# Sequence changes in a minibinder against a carboxymuconolactone decarboxylase-like protein

The target was a carboxymuconolactone decarboxylase-like domain-containing protein from the fungal group Leotiomyceta. The site considered comprised a helical surface and the adjoining C-terminal loop.

Target sequence: MADTGADSRAFQDGEKVRRAVLGDGYVDKALQKGQSEYTRPLQKFITEYAWGTVWTRPELERKQRSIINLAFLIALKSWPELRLHTKGAIRNGLSIVEIREVVLQSMVYCGVPAGVEAMKQTEAAINEMIAEGECRPME

Starting binder, 86 residues: DVDGEFLAEVNVDGKIVQVYKREDDYDDDEVFIVKFADEDKSSKGYLLDDDDEPAAVAYVLDKDGNKYVATVERDGDNYTIKIRKI

A model of the two together, with the target as the first chain:
């Protein structure tokens, strides 16, 4: 099996998009400092397949893809990923109000308890982004 | 009066900011409450996972419209509070 996937075009394109969406700090940890022999193929798969072949497709814009992904993560109750992708959504151009709309929508289709937790998780990520200067607070 | 454990008092631009820790109104999640001593309103910063940095972040707006970020950093078994105008 090819083990030079870090140099593939799909990997290079995927890493570029992943960094633009999730931030260099997170990606550095995932690709360089957090790997073990057991997890190395996982990071290659994520970078090449998710980021390199799906997020690069032009038929939906990155902003639209973030909206969809937030909804999936709320439905799955995947809270660490929801925080991460809330930050990604902001980098992709969602406003704080648009993120709130996704959470409100989820209360109807995923249940109020899930929506309450999603509100807390997205607000926490938003506050971190405000602190980092990547997002302006609501008035 | 804020319901909760008093953690710190911080001077920001000559104003006193108080920080408390308590359980959230809707569940038993822990939350940090941040307020200016001379105001009734408060802001919340939810406690993040043990391995997250910082432990919590709250956005704070004072009565004059000044905007602040309060960060709660882990310091052993304690918390260090930093507040910065933005």
């Amino acid at each position: 099996m090819a083990d030079t996937g870090a140099d593939s075009r799909a990997f290079q394109d995927g890493e570029k998009v992943r960094r633009a969406v999730l931030g260099d700090g997170y990606v550095d940890k995932a690709l360089q400092k957090g790997q073990s022999e057991y997890t190395r193929p996982l990071q290659k798969f994520i970078t090449e397949y998710a980021w390199g072949t799906v997020w690069t497709r032009p038929e939906l814009e990155r902003k639209q893809r973030s909206i969809i992904n937030l909804a999936f993560l709320i439905a799955l109750k995947s809270w660490p990923e929801l925080r991460l992708h809330t930050k990604g959504a902001i980098r992709n151009g969602l406003s704080i109000v648009e993120i709130r709309e996704v959470v409100l929508q989820s209360m109807v289709y995923c249940g109020v308890p899930a929506g309450v937790e999603a509100m807390k998780q997205t607000e926490a990520a938003i506050n971190e982004m405000i602190a980092e200067g990547e997002c302006r607070p609501m008035e | 009066d804020v319901d909760g454990e008093f953690l710190a008092e911080v001077n920001v631009d000559g104003k006193i900011v108080q920080v408390y820790k308590r359980e959230d109104d809707y569940d038993d999640d822990e939350v940090f409450i941040v307020k200016f001593a001379d105001e009734d309103k408060s802001s919340k910063g939810y406690l993040l996972d043990d391995d997250d940095e910082p432990a919590a972040v709250a956005y704070v707006l004072d009565k004059d419209g000044n905007k602040y970020v309060a960060t709660v950093e882990r310091d052993g078994d304690n918390y260090t509070i930093k507040i910065r105008k933005i």

All structures and binding outcomes were computed, and none was measured. Each variant was compared with the parent sequence, the best design up to that point, and replaced it only if predicted to bind better.

## D24F/L48I

Binder loop residues D24 and L48 had no assignable contacts, because the starting design could not be placed reliably. The predicted consequence of D24F/L48I was a gain in complex formation, and both changes were kept. F24 lay against target V116, E117 and K120, and I48 against target R83. Nonpolar contact with valine and the aliphatic stems of charged residues may have helped, although neither change was tested alone.

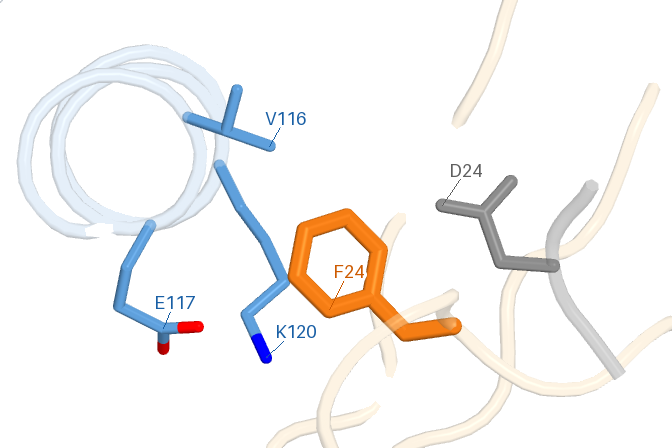
D24F near target V116, E117 and K120, with the old side chain gray, the new one orange and target residues blue. Here and below, any dashes link polar atoms that lie close in one sampled model; only those that persist from model to model count as bonds in the text.

## K44N

Binder K44, in strand 4, formed a backbone hydrogen bond to target N127. Under K44N, predicted binding was essentially unaffected. The bond persisted, as expected of a main-chain interaction.

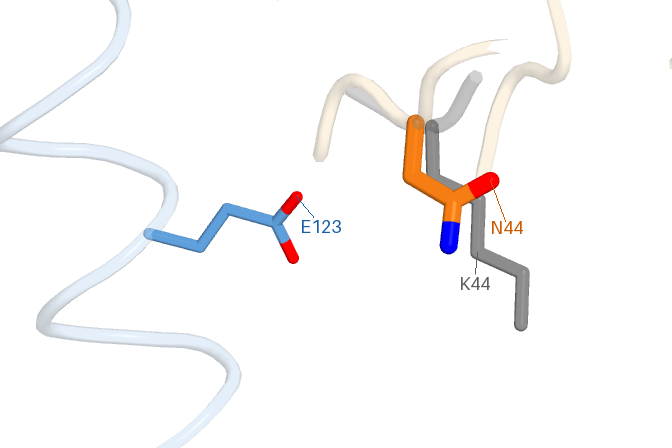
K44N with target E123.

## A58K

Binder A58, in strand 5, only grazed target N127. Here A58K sharply lowered predicted binding. The complex was no longer modelled with confidence. So slight a contact hardly explained the loss, but a long, charged side chain may not have fitted there.

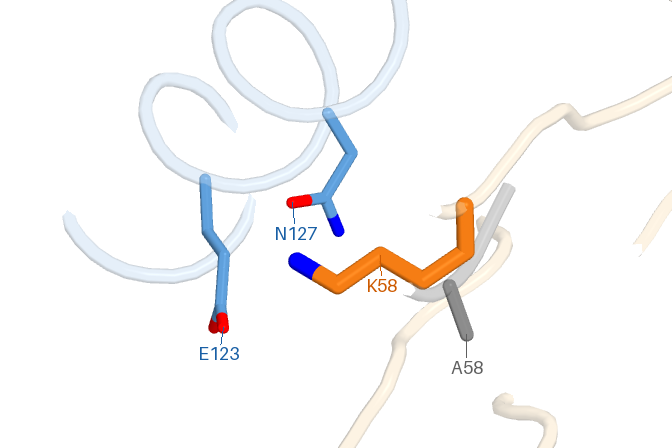
A58K, overlaid on the parent pose, with target E123 and N127.

## I48S

Binder I48 rested against target R83. Compared with the parent sequence, I48S was predicted to reduce affinity. The binding mode became uncertain, possibly because small, polar serine could not cover the arginine stem.

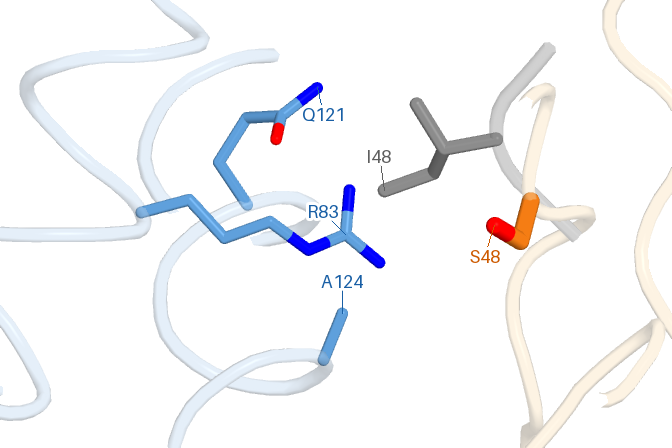
I48S with target R83, Q121 and A124.

## Y59R

Binder Y59, in strand 5, contacted target I130 and P137. For Y59R, the predicted result was a large loss in complex formation. No reliable placement remained, suggesting that this nonpolar patch suited an aromatic ring better than a flexible cation.

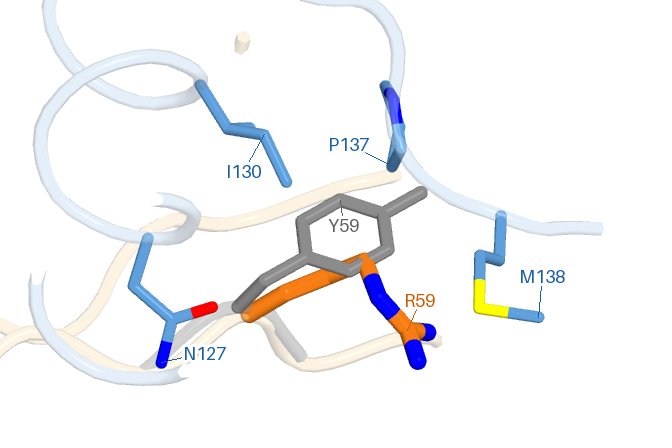
Y59R, overlaid on the parent pose, with target N127, I130, P137 and M138.

## R84V

Binder R84, in strand 7, hydrogen-bonded to the backbone of target A131. Under R84V, modelled binding was about the same. Valine made no lasting target contact, so the bond appeared dispensable.

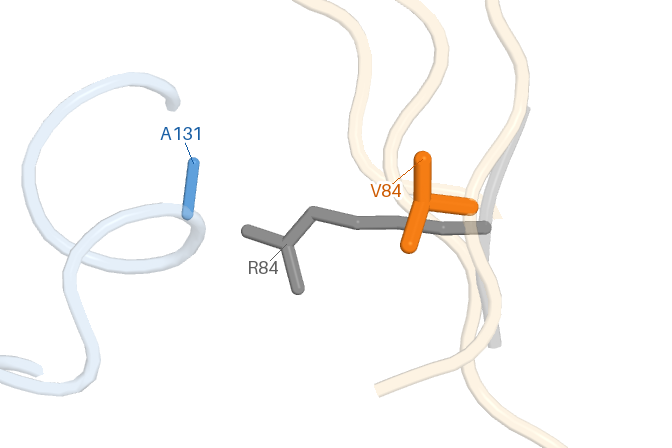
R84V with target A131.

## V57L/Y59F

Binder V57, in strand 5, lay against target N127 and bonded to it through the backbone, while Y59 covered target I130 and P137. Here V57L/Y59F lowered predicted binding. The pose became uncertain despite the conservative chemistry. Either the loss of valine's strand-favoring β-branch or that of the tyrosine hydroxyl could have been responsible.

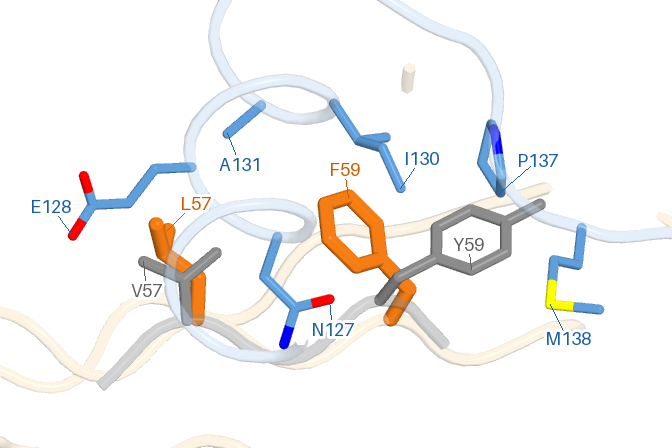
V57L/Y59F with target N127, E128, I130, A131, P137 and M138.

## Y46I

Binder Y46, in strand 4, contacted target K120, E123 and A124 and hydrogen-bonded to E123. Relative to the parent sequence, Y46I was predicted to reduce affinity greatly. The binder could not be positioned with confidence, probably because isoleucine supplied neither a broad ring nor a hydroxyl for the glutamate.

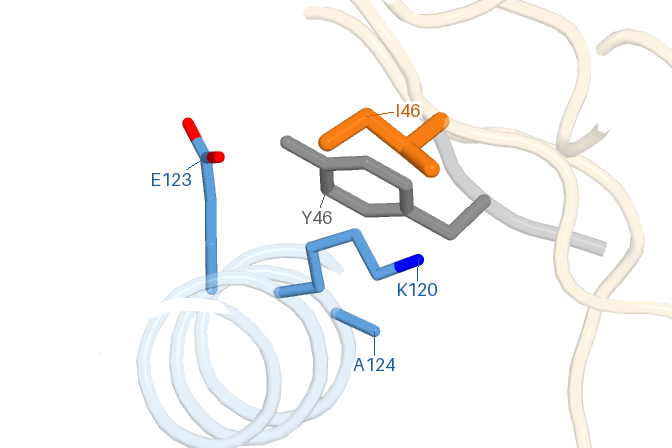
Y46I with target K120, E123 and A124.

## I48A/R84E

Binder I48 touched target R83, and binder R84 bonded to the backbone of target A131. The computed effect of I48A/R84E on complex formation was a large loss. No dependable pose was obtained. Shortening residue 48 again plausibly contributed, but the charge reversal at 84 could not be excluded as a cause.

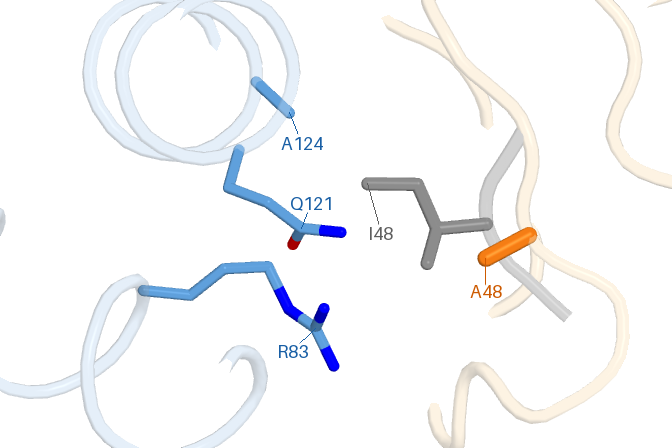
I48A, overlaid on the parent pose, with target R83, Q121 and A124.

## Y26W

Binder loop residue Y26 lay against target P113 and V116. Under Y26W, predicted binding barely changed. Tryptophan kept both contacts, while binder F24 lost contact with target E117. The larger ring apparently added nothing useful.

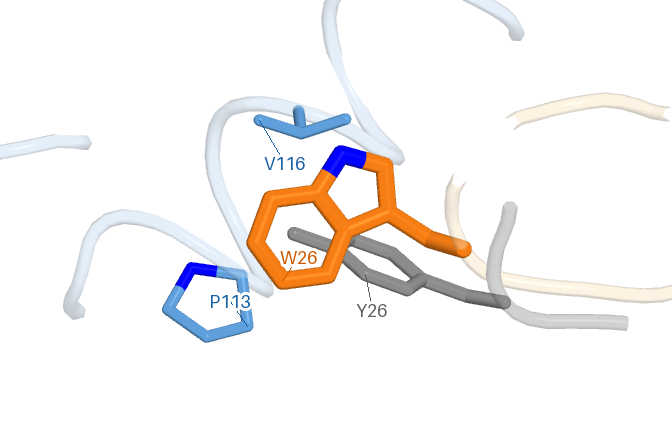
Y26W with target P113 and V116.

## K44R/Y59M

Binder K44 bonded through its backbone to target N127, and Y59 touched target I130 and P137. Here K44R/Y59M weakened predicted binding. R44 kept the bond, but M59 reached only I130. Binder F24 and Y26 also lost target E117 and P113, respectively. Since position 44 had tolerated asparagine, the missing ring at 59 was the likelier cause.

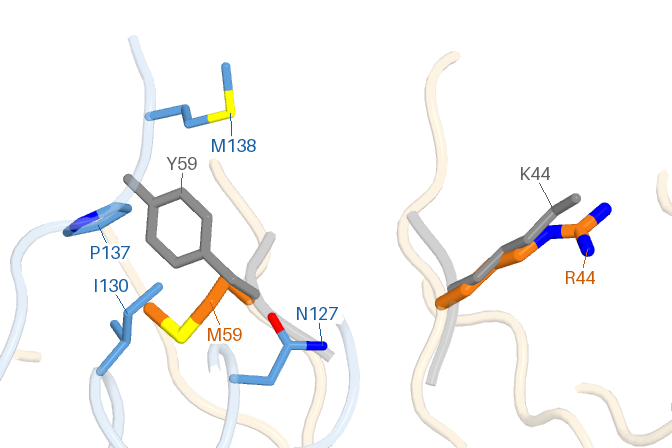
K44R/Y59M with target N127, I130, P137 and M138.

## Y26I

Binder Y26 contacted target P113 and V116. Compared with the parent sequence, Y26I was predicted to roughly preserve affinity. I26 touched target V116 and E117 instead, and binder F24 lost E117. This loop position seemed to accept varied hydrophobic shapes.

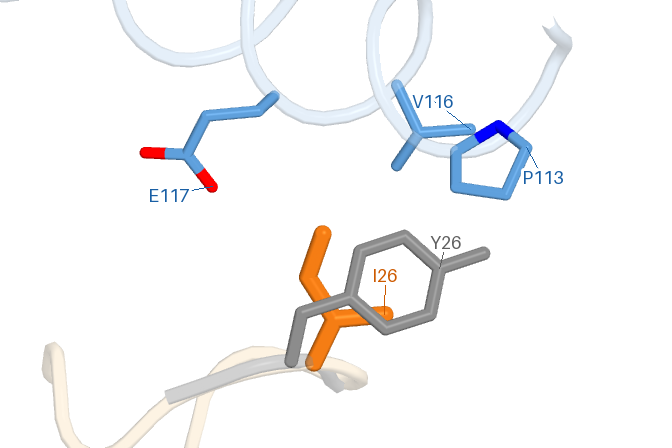
Y26I with target P113, V116 and E117.

## D50E/Y59R

Binder loop residue D50 formed a salt bridge with target R83, and Y59 covered target I130 and P137. D50E/Y59R brought a large predicted loss in complex formation. The binding mode was unresolved, as with Y59R alone, so the effect of lengthening the acid remained unknown.

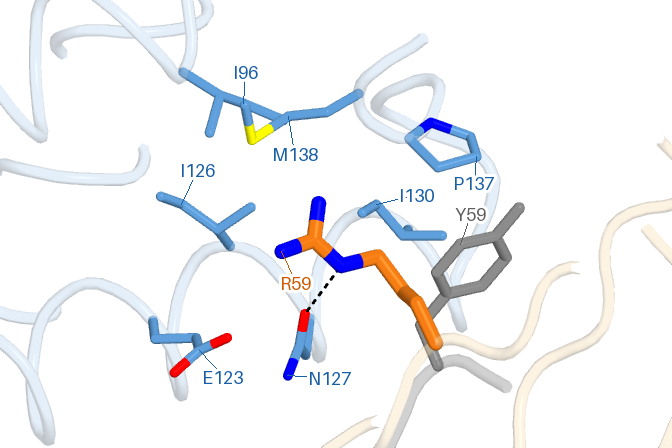
Y59R with target I96, E123, I126, N127, I130, P137 and M138.

## K67I

Binder K67, in strand 6, had no persistent target contact. Under K67I, predicted binding was far better, and the change was carried forward. I67 settled against target P137, probably extending the nonpolar surface beside Y59. Binder K41 gained a salt bridge to target E139, and V57 and Y59 gained contacts with target E128 and N127, respectively. Binder F24 lost E117, and Y26 lost P113.

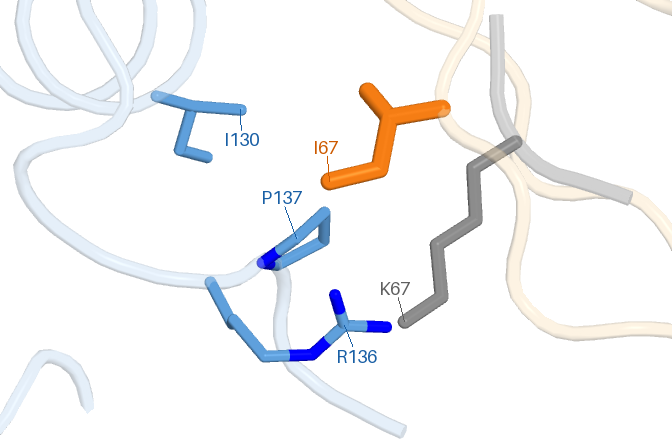
K67I with target I130, R136 and P137.

## F24D/A58P

Binder F24 now touched target V116 and K120, and A58 grazed target N127. Here F24D/A58P sharply lowered predicted binding. D24 formed a salt bridge with K120, P58 still brushed N127, and binder I67 reached target I130. However, the binder lost the K44 and Y46 hydrogen bonds and the K41 salt bridge. Proline, lacking an amide hydrogen, may have distorted the sheet, although removing the F24 ring could also have mattered.

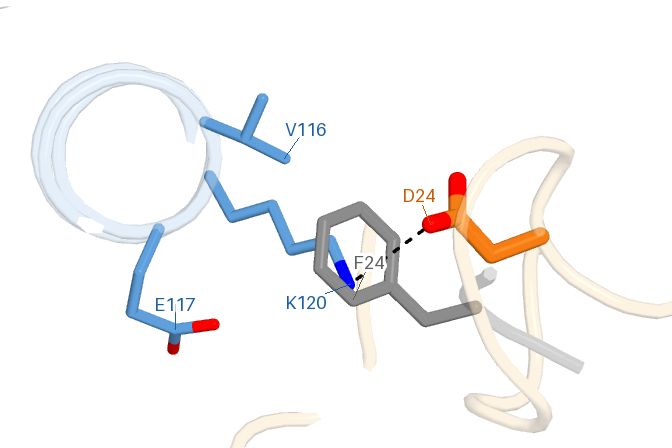
F24D with target V116, E117 and K120.

## V60A

Binder V60, in strand 5, made no stable contact with the target. Compared with the parent sequence, V60A was predicted to enhance affinity, and it was kept. A60 made no stable contact either, but binder I48 and I67 gained contacts with target R83 and I130, respectively, while the K41 salt bridge disappeared. The effect was presumably indirect, perhaps a small adjustment of the sheet.

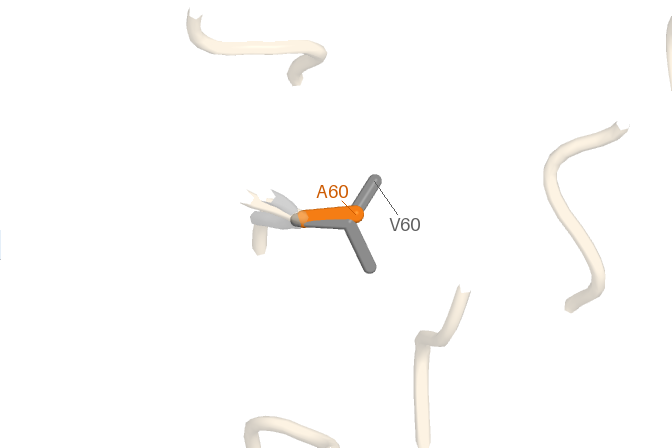
V60A, with no target residue close enough to be drawn.

## Final design

The best design carried D24F/L48I/V60A/K67I. It had a confidently modelled interface and was predicted to bind far better than the starting design.

Final sequence: DVDGEFLAEVNVDGKIVQVYKREFDYDDDEVFIVKFADEDKSSKGYLIDDDDEPAAVAYALDKDGNIYVATVERDGDNYTIKIRKI

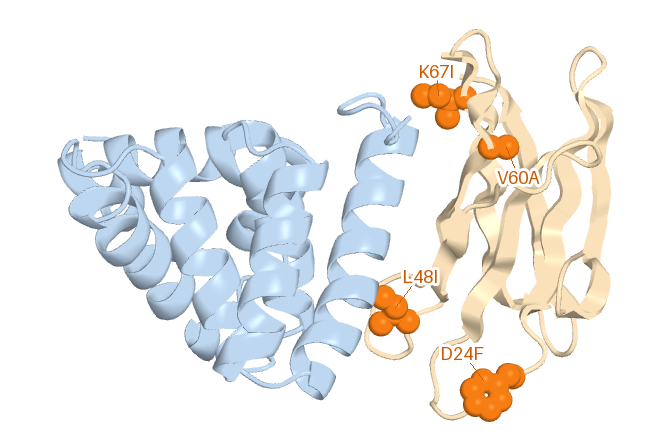
The final complex, with the target pale blue, the binder pale orange and side chains that differ from the start as orange spheres.

## What the predictions favored

The predictions favored a binder sheet presenting nonpolar side chains to target I130, A131 and P137. Binder Y59 and I67 covered I130 and P137, supported by L61 at P137 and by V69 and I86 at A131. Along the helix, tyrosine was preferred at binder position 46, contacting target K120 and hydrogen-bonding to E123. Target R83 was met by a bulky aliphatic residue, binder I48, and an acid, D50.

Backbone hydrogen bonds joined binder K44 and V57 to target N127, and binder G65 to target R136. Binder D27 and D29 paired with target K120 but lay near the like-charged E117, as binder D51 did near target E128. None of these three acids was varied.

Alanine was favored at binder positions 58 and 60, while 26, 44 and 84 tolerated substitution without a predicted gain. F24 arrived with an improvement, but its own contribution was never isolated. The predictions argued against replacing Y46 or Y59, shrinking residue 48, leaving lysine at 67, or placing lysine, and possibly proline, at 58.